# Mutating a minibinder against the antirestriction protein ArdA

Target, ArdA from a Bacillota bacterium (possibly a single domain): MDGIDEELFIQDIEGIYDRSVNWDYMNPENLFNTLYESGVLTNDYKYKELCAFLEVKNYDDFEELVKNRGENWDDNVNLWSGFTWEDYGKEMLDCCGYNIPEHLLDFFDLERYGKYCGDYNVYECENGLIEIY

Starting binder, 93 residues: MPPYRLEERRSPDGERVIVDLAVYVEDPGGRPLRVDVQFISRDPVIARIRAARAVIALAAQVYMRRRARSGRSRSSEEDGRFLASLPEILELP

In silico complex, binder last:
């Protein structure tokens, strides 16, 4: 152990075959720090946001996400949990300051409007809609 | 079987602590999840904390890969509760 102050050894992960998949980009301590600072380990909303991101981008795990998006992967990401396209359309109307009289909203196609607003950067996921810029 | 195993010993030269830490849990799909690490440090508190953090990160990564490769949809709430439980299992603050 001469010349080594601190060292981590991975002794086993779910059998030998799982080990071959690992650690091309992040060592375990960097992986933990990035997970922790993202809030994924302690905040249910942040974990749902991560899951939705992995789903819509078809990433296998957090390391692949960080490799492609960076450690601040959740910058410009917003999970609209439980939202339908109708809900998103209503939110976009409110956000843009459009004041449609309440009795006219019954004739407004909010679902179509929501899909129009999100065409380039809003994706359907299991939990609702995820907005990724 | 206990959910984790922690073993501490001194290095041969007596100057460092060797921590062996393994987690043995069942993921939400009923599949065994096992991660076993060793961390070496002059400080036994640092060795345990850093070993635990490594185990949590590796276990999270393994589970995410299992979820991605499964052909079955799973509740993100169930997944979130499982991952949030790992620090509690290892008794981290």

In the starting model, the binder's third strand (around residues 34 to 41) paired backbone to backbone with target residues Glu7 to Glu14. Its first helix lay across a hydrophobic patch including target Leu8, Pro28, Leu31 and Phe32, bordered by the acidic Glu6, Glu29, Asp61 and Glu63. Its second helix reached target Tyr47.

All structures, and every verdict on whether binding rose, fell or held, came from computation rather than measurement. Each round mutated the incumbent, the best design up to that point. Mutated positions always belong to the binder.

## Round 1: Ile40 to Arg

Ile40 to Arg left predicted binding about the same, and the starting design remained the incumbent. Both residues, on the pairing strand, made backbone hydrogen bonds with target Glu7 and lay against target Phe9. Arginine's long aliphatic stem could plausibly stand in for isoleucine there.

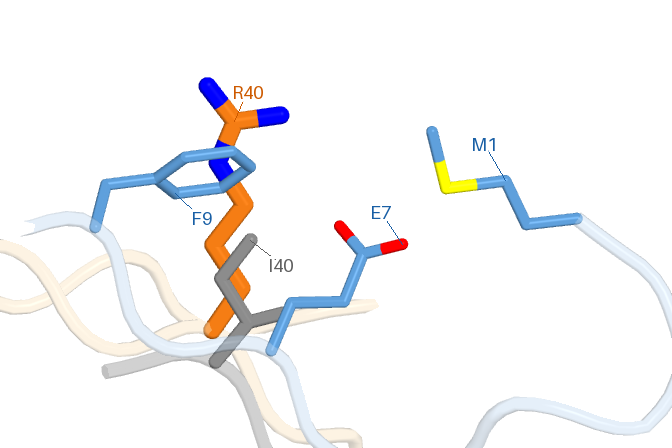
Ile40 to Arg near target Met1, Glu7 and Phe9, with the old side chain gray, the new one orange and target residues blue. Each close-up shows one of several predicted models, with close polar atoms joined by dashes; the text follows the consensus of the predictions, so the two can differ.

## Round 2: Phe39 to Leu

Predicted affinity held level with Phe39 to Leu, which was not kept. The smaller side chain still met target Glu6 and Leu8 but no longer reached Glu7. This strand position apparently did not require an aromatic ring.

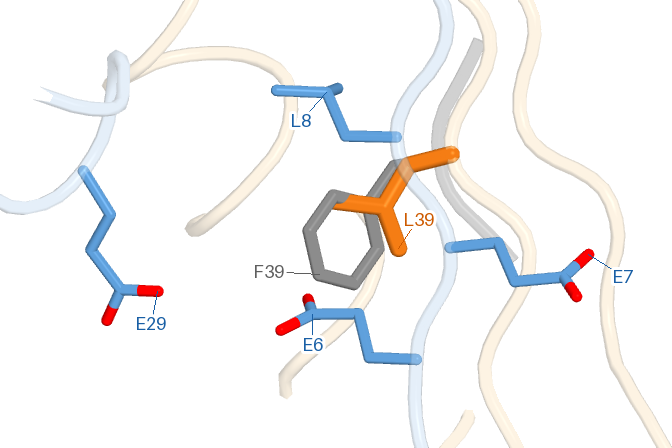
Phe39 to Leu, with target Glu6, Glu7, Leu8 and Glu29.

## Round 3: Ala68 to Gly

Ala68 to Gly made no real difference to predicted binding, so the incumbent stayed. Removing this methyl group from the first helix ended a contact with target Asp60, which seemed to have contributed little.

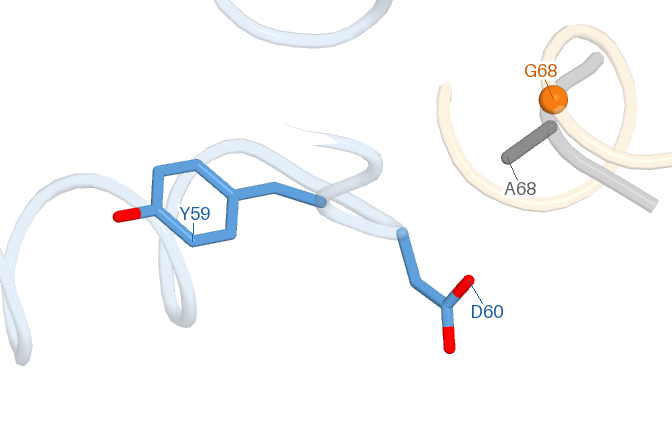
Ala68 to Gly, with target Tyr59 and Asp60.

## Round 4: Ile40 to Leu

With Ile40 to Leu, predicted affinity was essentially unchanged, and the mutation was dropped. Leucine preserved the pairing with target Glu7 and the contact with Phe9. Together with round 1, this suggested that the backbone mattered more here than the side chain.

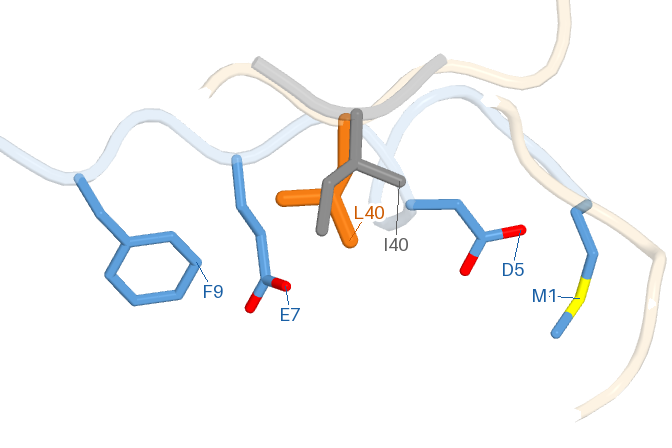
Ile40 to Leu, with target Met1, Asp5, Glu7 and Phe9.

## Round 5: Gln61 to Leu and Leu83 to Pro

Gln61 to Leu with Leu83 to Pro made predicted binding far weaker, and both were discarded. The complex could not be modelled reliably. In the incumbent, binder Gln61 had hydrogen-bonded to the backbone of target Phe62, and binder Leu83 had rested on target Tyr47. Leucine's side chain cannot form that bond and proline tends to disrupt helices, so either could have been responsible.

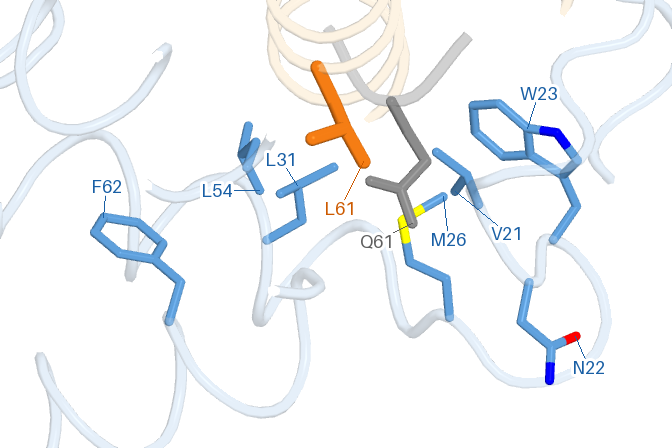
Gln61 to Leu, with target residues including Trp23, Leu31 and Phe62.

## Round 6: Arg50 to Met and Ala68 to Val

Predicted affinity decreased when Arg50 to Met was combined with Ala68 to Val, and neither was kept. No dependable arrangement of the chains emerged. Neutral methionine could not replace the salt bridges from binder Arg50 to target Glu6 and Glu29, a plausible cause. However, valine also added bulk beside target Asp60, and the effects were not separated.

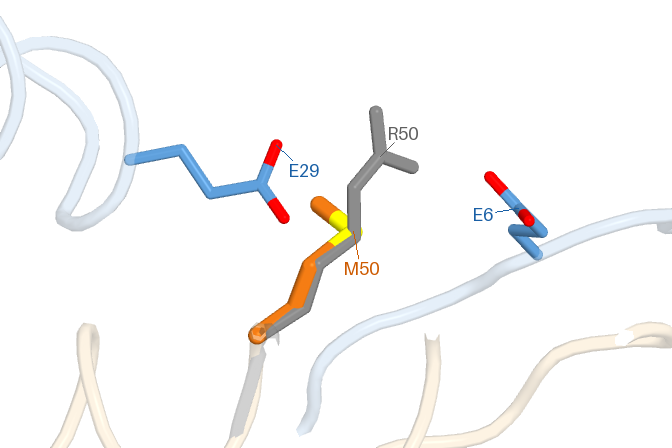
Arg50 to Met laid onto the earlier design's pose, with target Glu6 and Glu29.

## Round 7: Leu33 to Arg

Leu33 to Arg sharply decreased predicted affinity and was discarded. The leucine had only grazed target Glu14, so its contacts did not explain the drop, and the mutant's placement was uncertain. One possibility was that a charge here disturbed the binder's own fold at the start of the pairing strand.

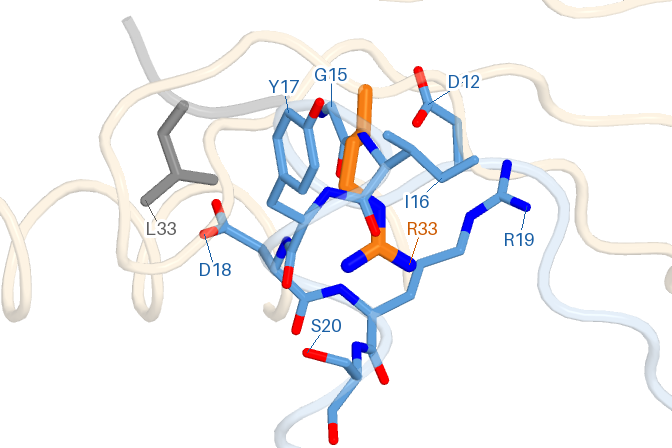
Leu33 to Arg laid onto the earlier design's pose, with target residues including Asp12, Ile16 and Asp18.

## Round 8: Phe39 to Met

Phe39 to Met gave stronger predicted binding and became the incumbent. Methionine touched target Glu6, Glu7 and Leu8, just as phenylalanine had, so the contacts alone did not explain the gain. Its flexible, unbranched chain may have fitted better than either the rigid ring or the shorter leucine.

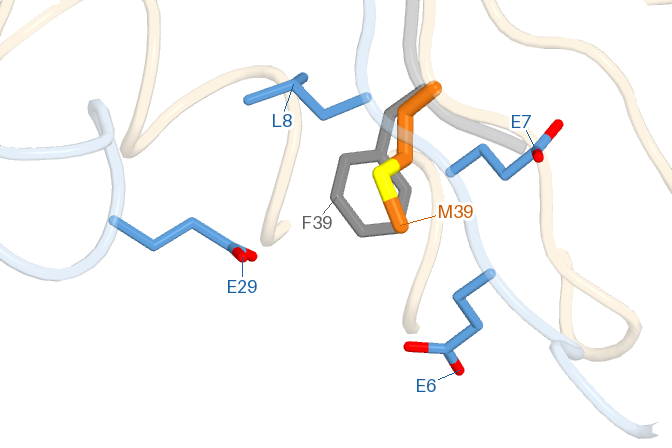
Phe39 to Met, with target Glu6, Glu7, Leu8 and Glu29.

## Round 9: Arg53 to His and Arg65 to Lys

Predicted binding was much weaker after Arg53 to His and Arg65 to Lys, so the incumbent stood. The model could not place this variant with confidence. On the first helix, binder Arg53 had lain against target Phe32, and binder Arg65 had formed a salt bridge with target Asp61. Histidine is shorter and mostly neutral, while lysine keeps the charge but loses the guanidinium group. Either change might have mattered.

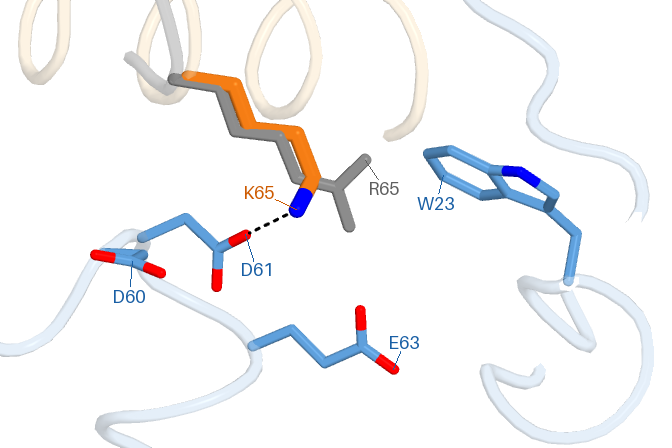
Arg65 to Lys, with target Trp23, Asp60, Asp61 and Glu63.

## Round 10: Ala57 to Val

Ala57 to Val caused a large decrease in predicted affinity and was not retained. Alanine had sat against target Leu31 and Phe32, whereas the mutant yielded no trustworthy complex. There was probably too little room between the helices for a branched side chain.

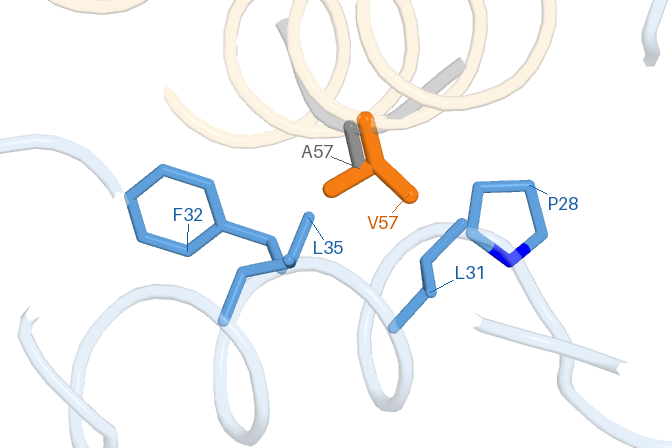
Ala57 to Val laid onto the earlier design's pose, with target Pro28, Leu31, Phe32 and Leu35.

## Round 11: Arg74 to Pro and Pro87 to Leu

Arg74 to Pro with Pro87 to Leu increased predicted affinity, and both entered the incumbent. In a binder loop, Arg74 had only brushed target Glu126, whereas proline nestled against target Tyr47, Cys51 and Asn127. In the second helix, Pro87 had made no lasting contact, whereas leucine reached target Leu41. Both added nonpolar contact, and removing a proline may have steadied the helix, but neither was tested alone.

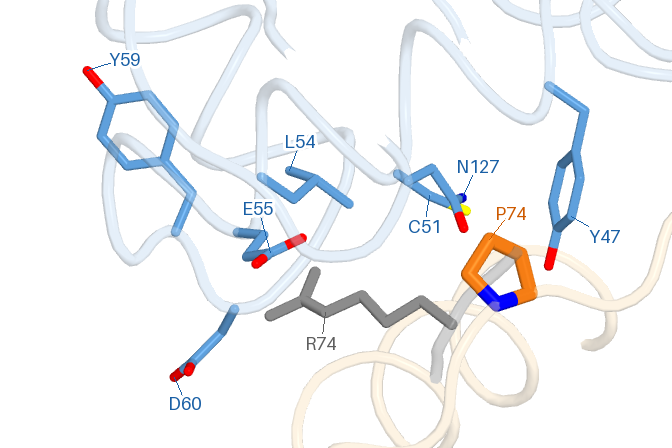
Arg74 to Pro, with target residues including Tyr47, Cys51 and Asn127.

## Round 12: Gln61 to Ile

Gln61 to Ile weakened predicted binding and was dropped. In the incumbent, glutamine had hydrogen-bonded to the backbone of target Phe62 and Glu63 and to the Glu63 side chain. Isoleucine instead met target Ile16, Leu31, Phe32 and Leu35 as the binder shifted, and binder Ser41 lost its hold on target Glu6. The new hydrophobic contacts apparently did not compensate for the polar ones.

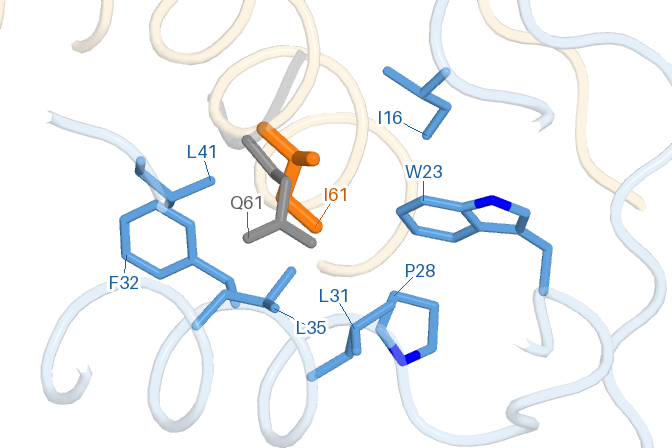
Gln61 to Ile, with the old binder laid onto the new pose and target residues including Ile16, Leu31, Phe32 and Leu35.

## Round 13: Gln61 to Met

Predicted affinity decreased with Gln61 to Met, leaving the incumbent in place. The binder moved again, bringing methionine against target Leu31, Phe32 and Leu41, while strand contacts with target Glu6 and Phe9 were lost. Since methionine resembles glutamine in size, the amide's hydrogen bonds were probably what held the helix in position.

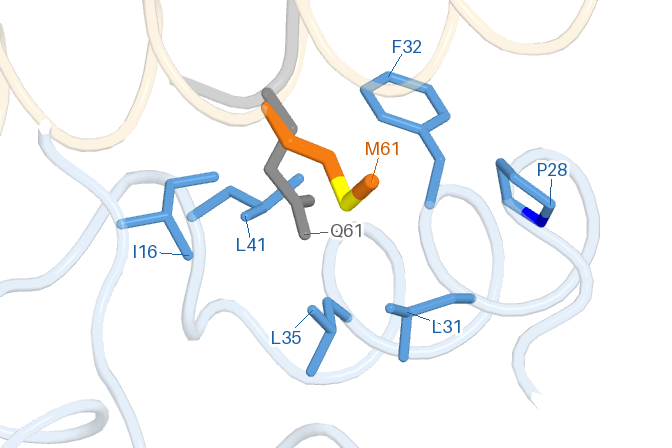
Gln61 to Met, with the old binder laid onto the new pose and target residues including Leu31, Phe32 and Leu41.

## Round 14: Arg42 to Asn

Arg42 to Asn preserved predicted binding and was not adopted. In the loop after the pairing strand, a salt bridge to target Asp5 gave way to hydrogen bonds with the backbone of target Gly3 and Asp5. Binder Arg16 also picked up salt bridges to target Asp5 and Glu7, so the exchanges may have balanced out.

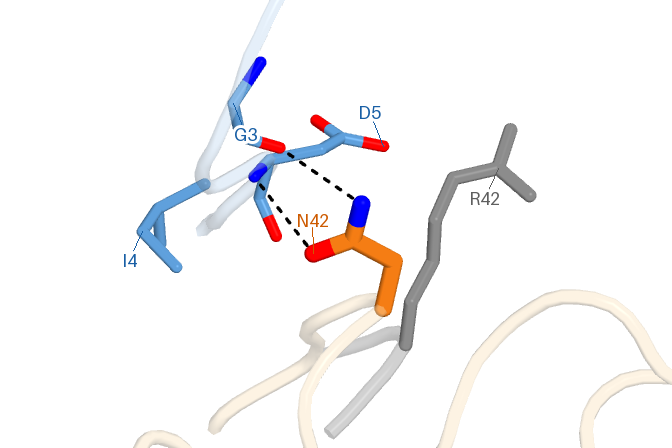
Arg42 to Asn, with target Gly3, Ile4 and Asp5.

## Round 15: Leu58 to Gln

Leu58 to Gln made predicted binding far weaker and was discarded. Leucine had reached from the first helix to target Ile10 and Ile13, and without it the complex was too uncertain to interpret. Burying a polar amide among those nonpolar side chains was the likely cost.

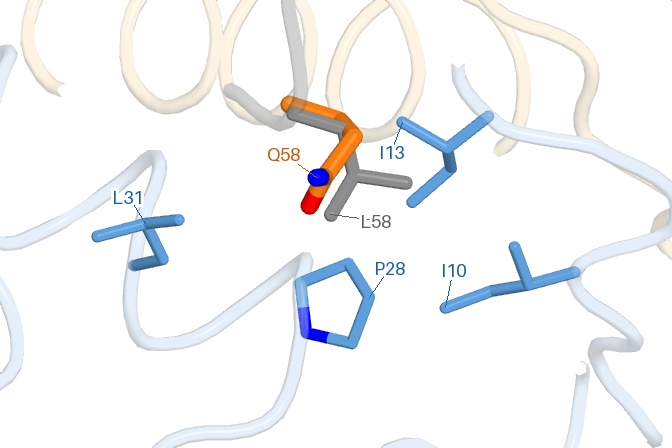
Leu58 to Gln laid onto the earlier design's pose, with target Ile10, Ile13, Pro28 and Leu31.

## Round 16: Ala60 to Phe

Predicted binding was stronger with Ala60 to Phe, which joined the incumbent. Alanine had scarcely reached target Leu35 and Leu41. The ring extended from the first helix to meet both, along with target Val40, Tyr47, Leu50 and Phe62. It appeared to fill a hydrophobic pocket that alanine had left largely empty.

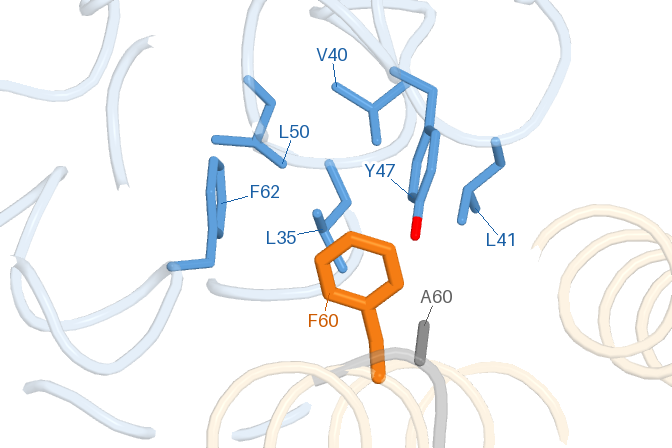
Ala60 to Phe, with target Leu35, Val40, Leu41, Tyr47, Leu50 and Phe62.

## Round 17: Pro32 to Leu

Pro32 to Leu had no clear effect on predicted affinity and was not carried forward. Both residues only skimmed target Glu14, consistent with a position at the fringe of the interface.

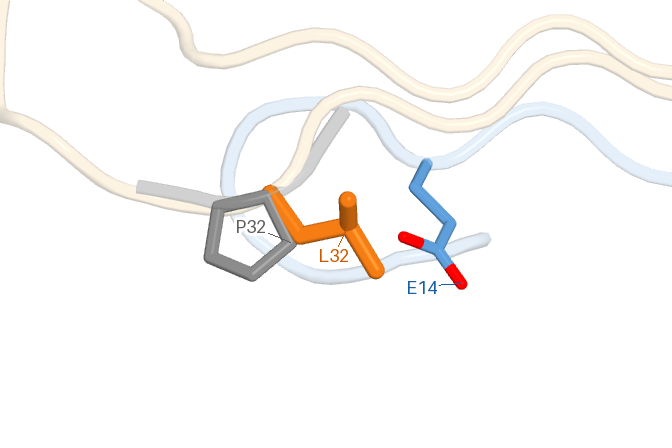
Pro32 to Leu, with target Glu14.

## Round 18: Ile40 to His and Arg42 to Gly

Ile40 to His with Arg42 to Gly left predicted binding comparable, and the incumbent stayed. Histidine maintained the pairing with target Glu7 and the contact with Phe9, while glycine gave up the salt bridge to target Asp5. This fitted the tolerance seen earlier at both positions.

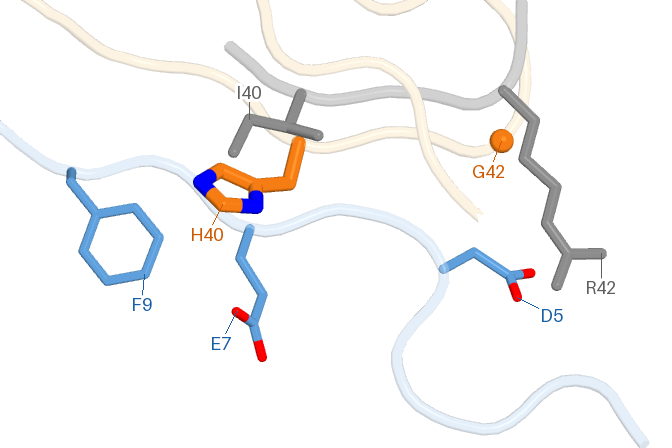
Ile40 to His and Arg42 to Gly, with target Asp5, Glu7 and Phe9.

## Round 19: Asp20 to Glu

Predicted affinity was about equal after Asp20 to Glu, so it was not kept. On the binder's second strand, either acid made only marginal contact with target Gln11, and the extra length brought no new partner.

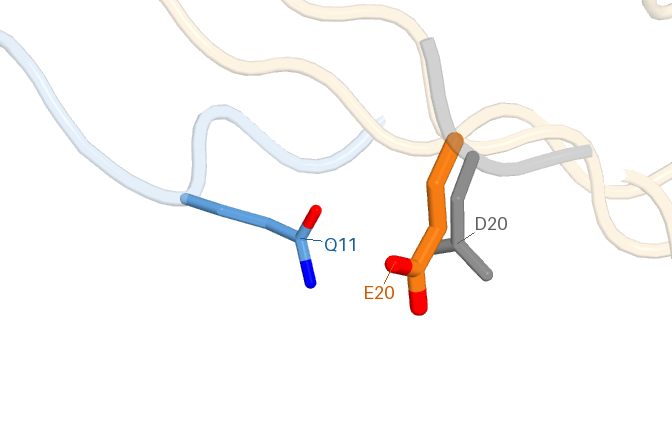
Asp20 to Glu, with target Gln11.

## The final design

The best design came from round 16 and carried Phe39 to Met, Ala60 to Phe, Arg74 to Pro and Pro87 to Leu. Its predicted binding was far stronger than the starting design's, and its interface was modelled with confidence.

Final binder: MPPYRLEERRSPDGERVIVDLAVYVEDPGGRPLRVDVQMISRDPVIARIRAARAVIALAFQVYMRRRARSGRSPSSEEDGRFLASLLEILELP

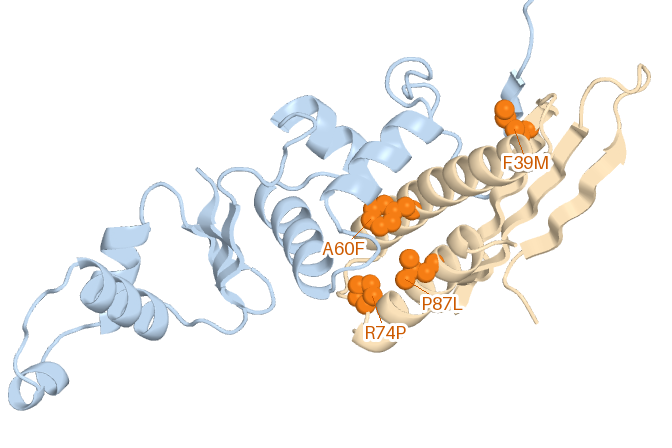
The final complex, with the target pale blue, the binder pale orange and side chains that differ from the start as orange spheres.

## What ArdA wants from a binder

The predictions favored a strand paired along target Glu7 to Glu14, with methionine at binder position 39 against target Leu8. Binder positions 40 and 42 accepted varied side chains, and the changes tried at 20 and 32 mattered little.

On the first helix, they favored side chains sized to the space: a small alanine at 57 against target Leu31 and Phe32, a nonpolar leucine at 58 against target Ile10 and Ile13, and a large phenylalanine at 60 in the pocket around target Leu35, Leu41 and Phe62. Position 61 did best with glutamine, hydrogen-bonded to target Phe62 and Glu63. Pro74 and Leu87 were favored as a pair, although only Leu87 kept steady target contacts in the final model.

The predictions argued against added bulk at binder position 57, polarity at 58, nonpolar replacements at 61 and arginine at 33. They also leaned toward keeping binder Arg50, Arg53 and Arg65 beside this acidic surface, and Leu83 against target Tyr47, though those were changed only in double mutants.